# Shaping a minibinder for an SCP2 sterol-binding domain

A leucine on the side of a short helix marks the middle of this site, with glycines beside it, loops nearby and a lysine toward one end. It belongs to the target, an SCP2 sterol-binding domain-containing protein from Acidimicrobiia. The structures and binding effects described here, however plausible, are only computed predictions, never measurements.

Target sequence: MPKYLSEEWLDLHQELGSRLPEVEGVTAVVEQVVPGSPEGEVRYAVSYRDGQVVAATPGAADDPDVSLTTKYVDAVKLLNGDLDANAEFMSGRMKVAGSTGKLLGVLALQKTPGYEAFRKELAEATEV

Starting binder, 64 residues: SLISVVLEFVEEIEEAGFSERDEFALMFEILRVLERFQKNGEDDEERFRRRLRRIFERFLRRRR

Modelled complex:
């Protein structure tokens, strides 16, 4: 099983995410910043085109639509479905920079049954 | 899809010029309604649009 936040994990994220149902208009580059991991601060980018993951790449995004900062312990809970992303935003524990509109589209995608199935499959294949 | 309705409002939100705080609050209200519709198995786009319209108009009024 790939280690969470590893390049192998990103390959799995991209593979599974490429099979998401198409959702027209959800197109964005989302940078994820994860401080406090066992490897320190980790950055990666997930690129969506019409609701499908077309790339999941290590490192900082060059020009992301939105950048999300989430502490490692919270990111693990989000992956496992143990934490509500809306509550994290309302509490200020997840920092947001960039387009709130693009973020809204991506978060709406994450509420779909197809995305939930993808999240569960990814989490089950992930070593934390 | 319900998400296509959400995307219609994204454009209106960006054009309306809300403060950052009001944009986040509006976004979270929209997401709460979406979650409710999906949990109930409701997919009526027009009803969803009407609900979001009422929320959006409430935020417009308070912007003043």
């Amino acid at each position: 099983m790939p280690k969470y936040l590893s390049e192998e994990w990103l390959d799995l994220h991209q593979e599974l995410g490429s099979r998401l149902p198409e959702v027209e208009g959800v197109t964005a580059v989302v940078e994820q910043v994860v401080p406090g991991s066992p490897e320190g601060e980790v950055r990666y980018a997930v690129s969506y085109r019409d609701g499908q993951v077309v790339a999941a790449t290590p490192g900082a995004a060059d020009d992301p639509d939105v950048s999300l900062t989430t502490k490692y312990v919270d990111a693990v809970k989000l992956l496992n479905g143990d934490l509500d992303a809306n509550a994290e935003f309302m509490s200020g524990r997840m920092k947001v920079a960039g387009s709130t509109g693009k973020l809204l589209g991506v978060l709406a995608l994450q509420k779909t049954p197809g995305y939930e199935a993808f999240r569960k499959e990814l989490a089950e294949a992930t070593e934390v | 899809s319900l998400i296509s309705v959400v995307l219609e409002f994204v454009e209106e939100i960006e054009e309306a010029g809300f403060s950052e705080r009001d944009e986040f609050a509006l976004m979270f209200e929209i997401l709460r309604v979406l979650e409710r519709f999906q949990k109930n198995g409701e997919d009526d786009e027009e009803r969803f649009r009407r609900r979001l319209r009422r929320i959006f108009e409430r935020f417009l009024r308070r912007r003043r």

That leucine is the target's L104. The binder meets it with V6 and V10 from its first helix and M27, I30 and L31 from its second. Each step applies mutations to the incumbent, meaning the best binder so far, which at first is the starting design.

## The central helix and its neighbouring loop

What is the net effect on binding when the incumbent becomes the L7→Q/L31→Y/Q38→E variant? A large predicted loss. In the incumbent, L7 lies against the target's loop at G25 and V26, L31 nestles among target N86, L104, L107 and A108, and Q38 meets target K111. The variant cannot be placed reliably, so its contacts are unknown. Making one leucine polar and the other bulky may spoil two close fits.

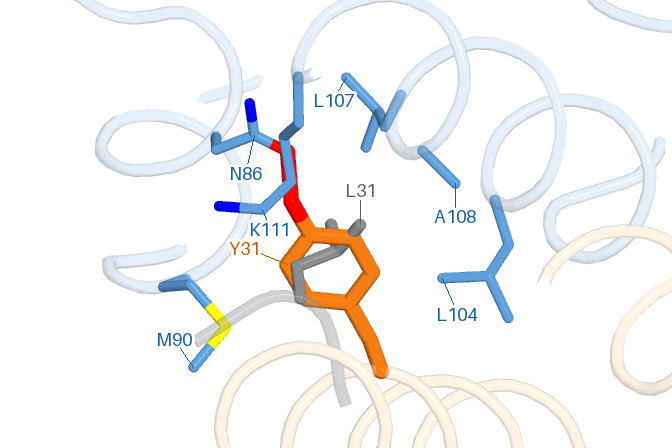
L31→Y near target N86, L104, L107 and A108, with the old side chain gray, the new one orange and target residues blue. Each close-up shows one of several predicted models, with close polar atoms joined by dashes; a bond that most other predictions lack is treated as absent in the text.

How would binding shift if the binder took on V6→L/L7→R/L31→Y? It would likely weaken sharply, and the binder's position is again uncertain. V6 normally touches target L104, where leucine needs more room, and arginine puts a charge into a nonpolar loop contact. Tyrosine at 31 is common to both steps, but never appears alone.

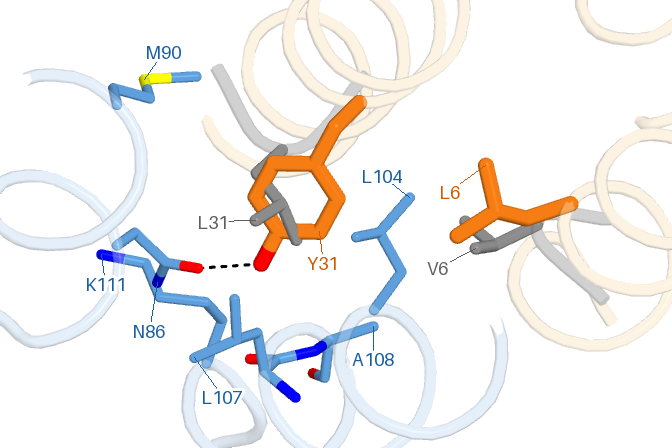
L31→Y and V6→L beside target L104, L107 and A108.

Does the L7→F/F28→Y variant retain less affinity than the incumbent? Yes, it is predicted to retain far less, with no dependable docking. F28 ordinarily rests on target N86, F89 and M90. Both mutations keep a largely nonpolar surface, which suggests that shape matters too: the ring at 7 or the hydroxyl at 28 may not fit.

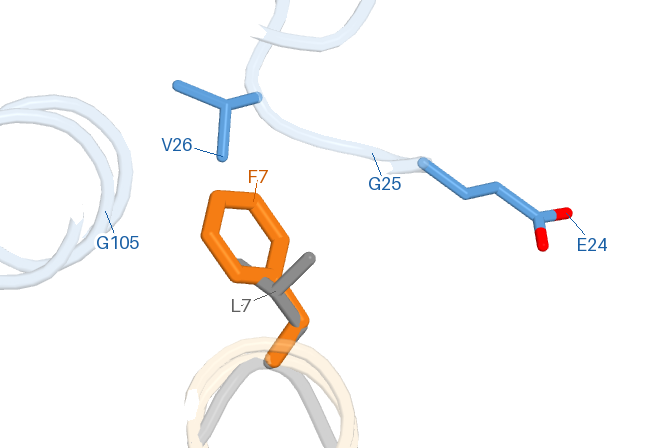
L7→F beside target E24, G25 and V26.

What is the net effect of E23→P/F28→H/L34→D? A steep loss in computed binding, with no clear placement. Proline cannot make E23's hydrogen bond to target T100 and may distort the second helix. Histidine is more polar than phenylalanine, and aspartate puts a charge where L34 covers target A108 and K111. Any of these could be responsible.

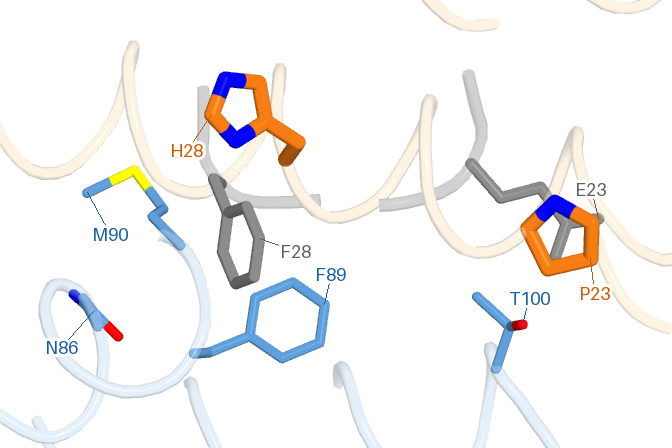
F28→H and E23→P with target N86, F89, M90 and T100.

## Around the target's A108

How would binding shift with I3→V/E20→H? It would probably strengthen, and this variant becomes the incumbent. The shorter V3 keeps target V23 and A108 but lets go of T112, while binder V6 gains a contact with A108. Position 20 makes no lasting contact before or after. The first helix may settle closer, although histidine could also help indirectly by removing a negative charge.

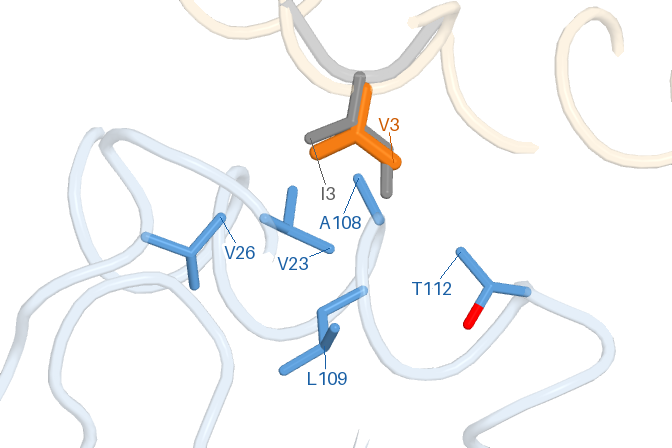
I3→V among target V23, A108 and T112.

Does the L7→F/L31→A variant hold less affinity than the new incumbent? Yes, much less is expected, and no reliable complex emerges. Phenylalanine again adds bulk beside target G25 and V26, while alanine removes most of the side chain that reaches target L104, L107 and A108. Crowding at one spot and a cavity at the other are both plausible.

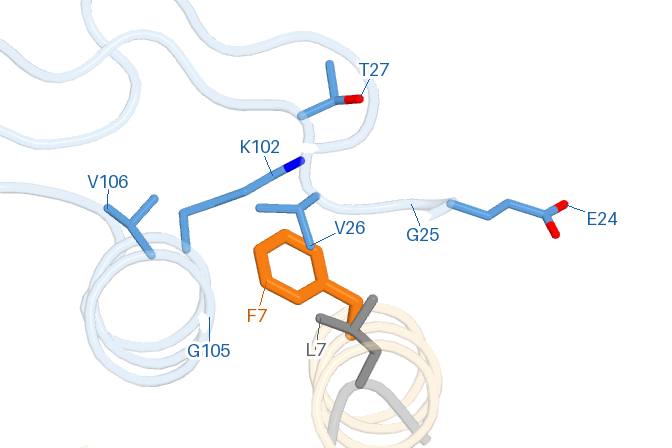
L7→F near target G25, V26 and G105.

What is the net effect of E14→H/F28→V/L34→W? A large loss in modelled binding. H14 gives up a faint contact with target S99 and G101, V28 touches target F89 in place of N86 and M90, and W34 still meets target A108 and K111. Binder E23 and L31 find new partners, but V3, L7 and V10 lose target V23, G25 and G101, respectively. Swapping a large side chain for a small one and the reverse may tilt the first helix away.

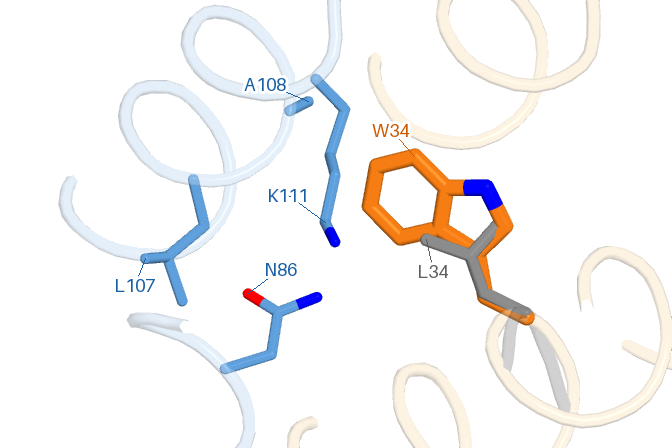
L34→W by target A108 and K111, with the old binder laid onto the new pose.

## The rim of the site

How would binding shift under V3→T/F24→W/E35→D? It would likely weaken. T3 hydrogen-bonds to the backbone of target A108 but leaves V23, and W24 adds target F89 to its contact with V96. D35 keeps the salt bridge to target K111, though close to the like-charged D84. Meanwhile binder F28 loses target N86, and L31 loses A108. The new contacts apparently do not repay those lost.

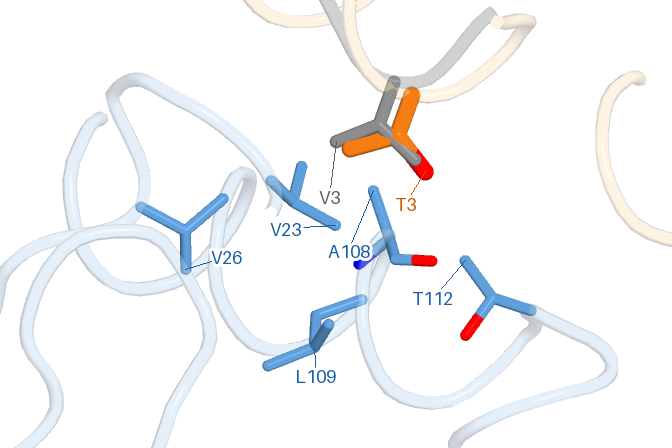
V3→T near target V23 and A108.

Does the E23→A/M27→A/Q38→I variant retain less affinity? No, it is predicted to retain about the same, and the incumbent stays. A23 loses the hydrogen bond to target T100. A27 keeps target L104 but no longer reaches T100, L103 or L107. I38 turns a glancing contact into a firmer one with target K111 and P113. Either that compensates, or E23 and M27 contribute less than their contacts suggest.

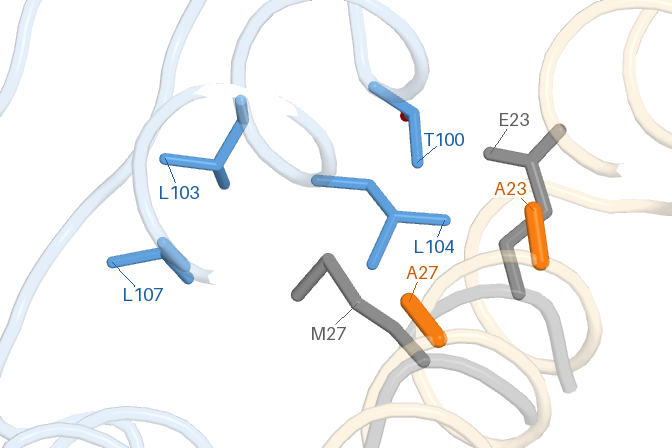
M27→A and E23→A opposite target T100, L103, L104 and L107.

## The target's L104 and L107

What is the net effect of L7→I/E14→S/L31→A? A heavy predicted loss, with the binder's placement left uncertain. Isoleucine branches nearer the backbone than leucine, changing the shape offered to target G25 and V26. Serine shortens a side chain that only grazes target S99 and G101. Alanine at 31 again leaves little to meet target L104 and L107, though again alongside a mutation at 7.

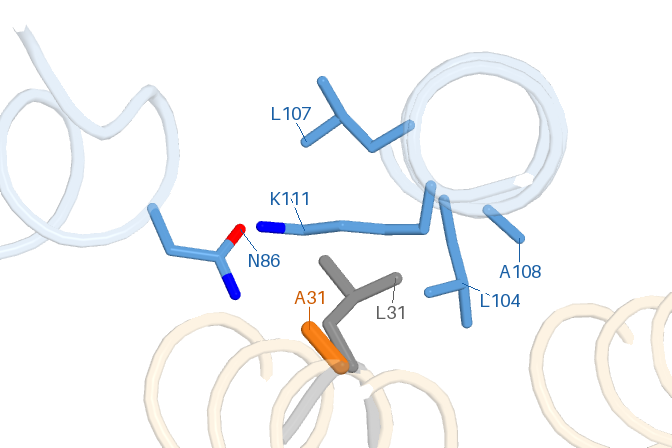
L31→A near target L104, L107 and A108, with the variant laid onto the earlier design's pose.

How would binding shift if the binder carried R21→D/F28→M/L31→Y? It would probably weaken greatly. Position 21 has no stable contact either way, and M28 keeps target M90 but loses N86. Y31 still meets target N86, L104 and L107, but touches K111 instead of A108. Here L7 is unchanged, which adds to the suspicion that tyrosine fits position 31 poorly, without clearing the other mutations.

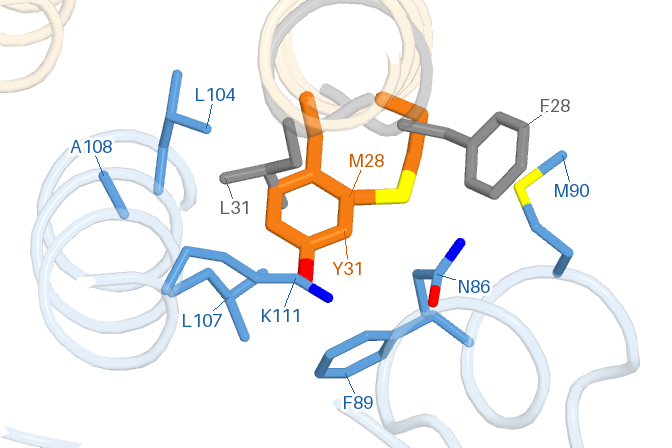
L31→Y and F28→M among target N86, M90, L104, A108 and K111.

Does the M27→I/L31→E/L34→M variant keep less affinity? Yes, far less by prediction, and it finds no trustworthy position. All three mutations lie along the stripe facing the target's helix from T100 to K111. Isoleucine and methionine remain nonpolar, whereas glutamate would have to shed water to sit against target L104 and L107, making it the likeliest cause.

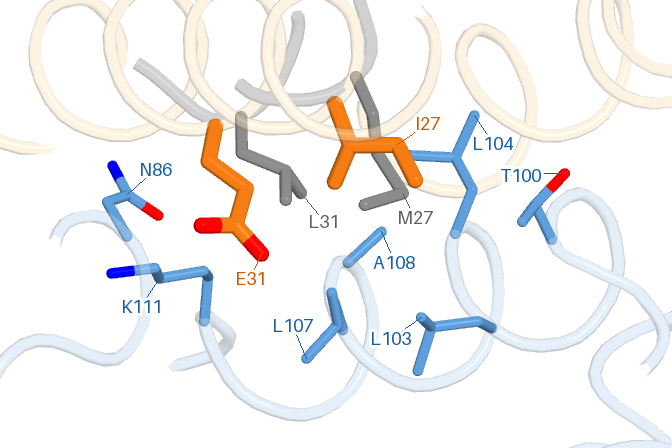
L31→E and M27→I facing target L103, L104, L107 and A108.

## Around the target's T100 and G101

What is the net effect of V10→A/A25→F/R32→G? A predicted gain in binding, so the variant takes over as incumbent. A10 still touches target G101 and L104, and F25 makes a new contact with target M90. G32 drops a marginal contact with target N86, which binder L31 also leaves. Binder E14 now hydrogen-bonds to target S99 and the backbone of G101. Alanine may let the helix approach that glycine, but the new aromatic contact could matter as much.

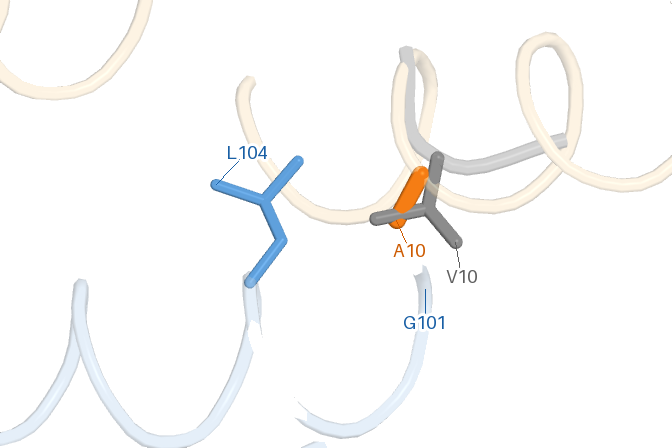
V10→A against target G101 and L104.

How would binding shift with A10→I/E23→Q/L31→G? It would likely fall a long way, and no convincing complex forms. Isoleucine returns bulk to the spot over target G101, and glutamine removes the charge facing target T100. Glycine strips position 31 of its side chain and tends to loosen a helix, so it could harm both fit and fold.

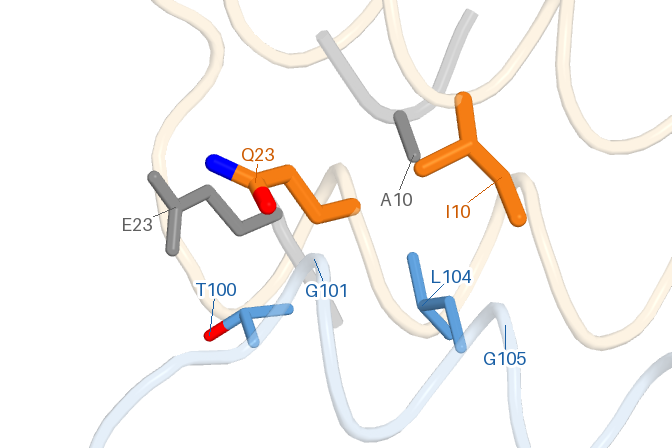
A10→I and E23→Q near target T100, G101 and L104.

Does the E23→T/E35→R variant retain less affinity? Yes, less is expected. T23 touches target T100 without the hydrogen bond, and R35 forfeits the salt bridge to target K111. Binder L7 also loses target V26, and I30 loses L104. Since an earlier variant gave up the T100 bond at no net cost, the charge reversal beside the lysine is the stronger suspect.

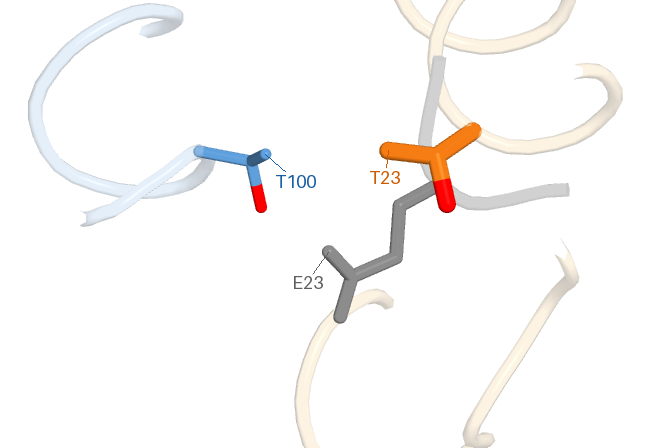
E23→T beside target T100.

What is the net effect of L7→I/A10→N/Q38→W? A large computed loss. I7 keeps target G25 but not V26. N10 hydrogen-bonds to the backbone of target G101 but leaves L104, and binder E14 loses its bonds to target S99 and G101. W38 spreads over target K111, T112 and P113, while binder L31 regains target N86 and E35 nears target D84. The larger residue at 10 may be prying the first helix from its polar partners.

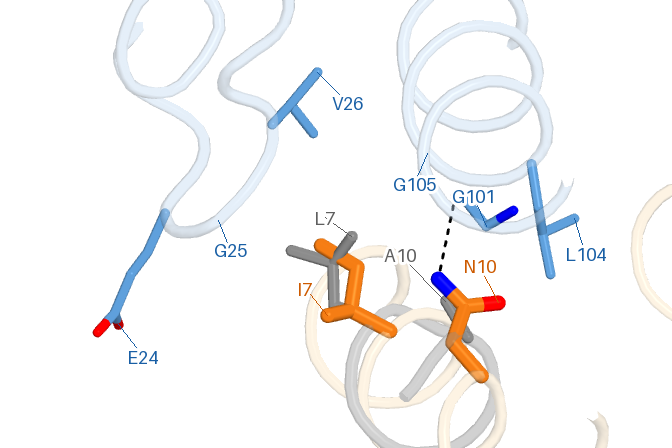
L7→I and A10→N with target G25, V26, G101 and L104.

## The flanking loops and strand

How would binding shift under L34→R/Q38→L? It would probably weaken. R34 hydrogen-bonds to the backbone of target A108 but loses K111, which L38 only brushes. Binder M27 gains target F89, and L31 trades target A108 for F89 and M90, while F25 loses M90 and F28 loses N86. The second helix appears to shift, perhaps because arginine sits poorly near the lysine.

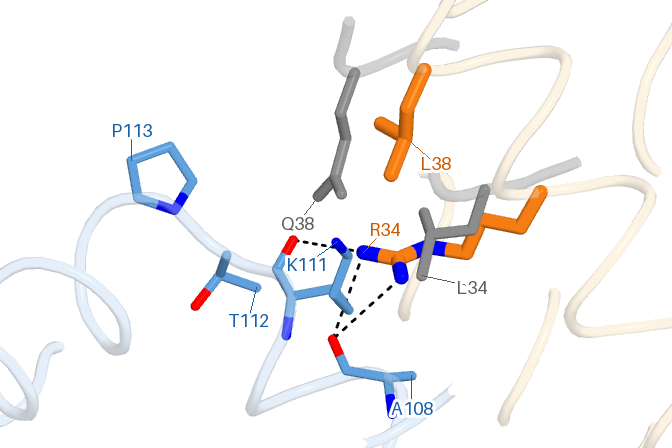
L34→R and Q38→L near target A108, K111 and T112.

Does the E14→D/F24→L/E35→D variant retain less affinity? No, it is predicted to hold more, and it becomes the incumbent. The shorter D14 hydrogen-bonds to target S99 and the backbones of both T100 and G101, as suits a carboxylate at the start of a helix. L24 keeps target V96, binder H20 now touches V96 and bonds to its backbone, and binder I13 reaches target T100. D35 keeps the bridge to target K111 despite nearby D84. E35→D also appeared in a weaker variant, so the gain more plausibly comes from positions 14 and 24.

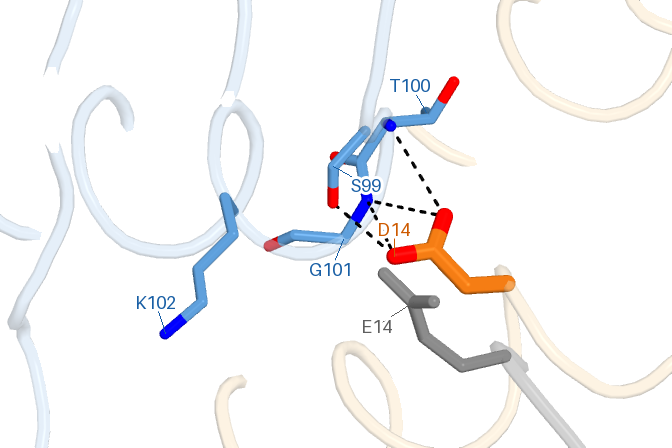
E14→D beside target S99, T100 and G101.

What is the net effect of L7→H/I13→L/Q38→Y? A predicted loss in binding. H7 hydrogen-bonds to the backbone of target G25 but loses V26, and L13 keeps the contact with target T100. Y38 lies against target K111 and T112, giving up the hydrogen bond that Q38 makes to the K111 backbone in this incumbent. Either exchange could explain the decline.

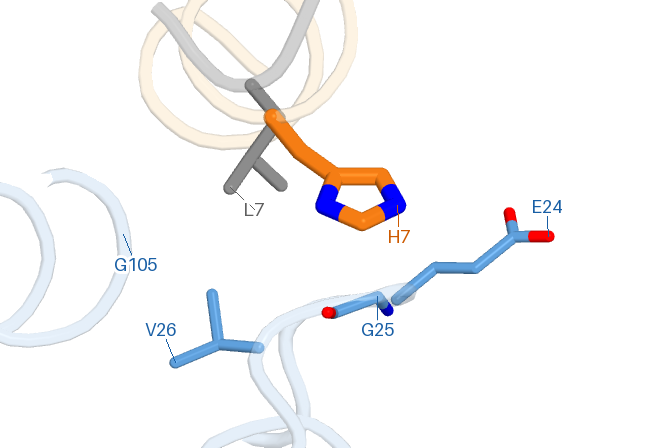
L7→H beside target G25 and V26.

## What this target wants from a binder

The best design carries I3→V/E20→H, V10→A/A25→F/R32→G and E14→D/F24→L/E35→D. Its predicted binding is far better than the starting design's, and its interface is modelled with confidence.

Final binder: SLVSVVLEFAEEIDEAGFSHRDELFLMFEILGVLDRFQKNGEDDEERFRRRLRRIFERFLRRRR

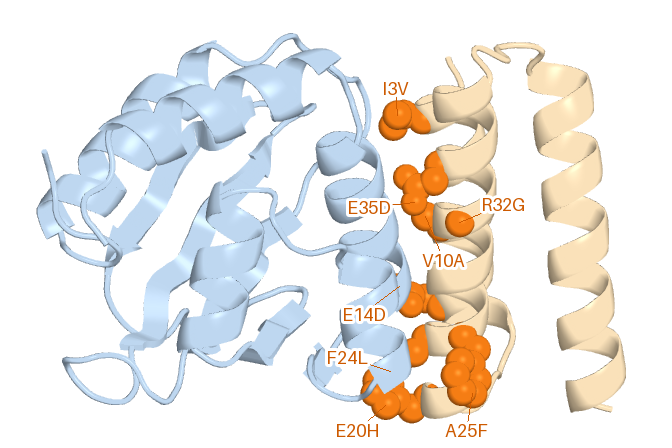
The final complex, with the target pale blue, the binder pale orange and the side chains that differ from the start as orange spheres.

The predictions favor a closely fitted nonpolar centre: binder L31 against target L104, L107 and A108, L7 against target G25 and V26, F28 against target N86 and F89, and L34 against target A108 and K111. Every variant that replaces one of these four fares worse, although each carries other mutations too, so no single position's share is established.

Around that centre, they favor compact side chains on the first helix, with valine at 3 and 6 and alanine at 10 over target G101. On the second, F25 covers target M90 and L24 covers V96. Polar groups belong at the rim: aspartate at 14 for target S99 and the following backbone, histidine at 20 for the V96 backbone, and an acid at 35 for K111. Positions 23, 27 and 38 look more negotiable, since one variant changes all three without a net loss.

The predictions argue against charge, extra bulk or a cavity at 31, larger side chains at 10, and arginine beside target K111. Above all, they discourage trading a snug nonpolar contact for a lone backbone hydrogen bond, an exchange that accompanies weaker modelled binding at positions 3, 7, 10 and 34.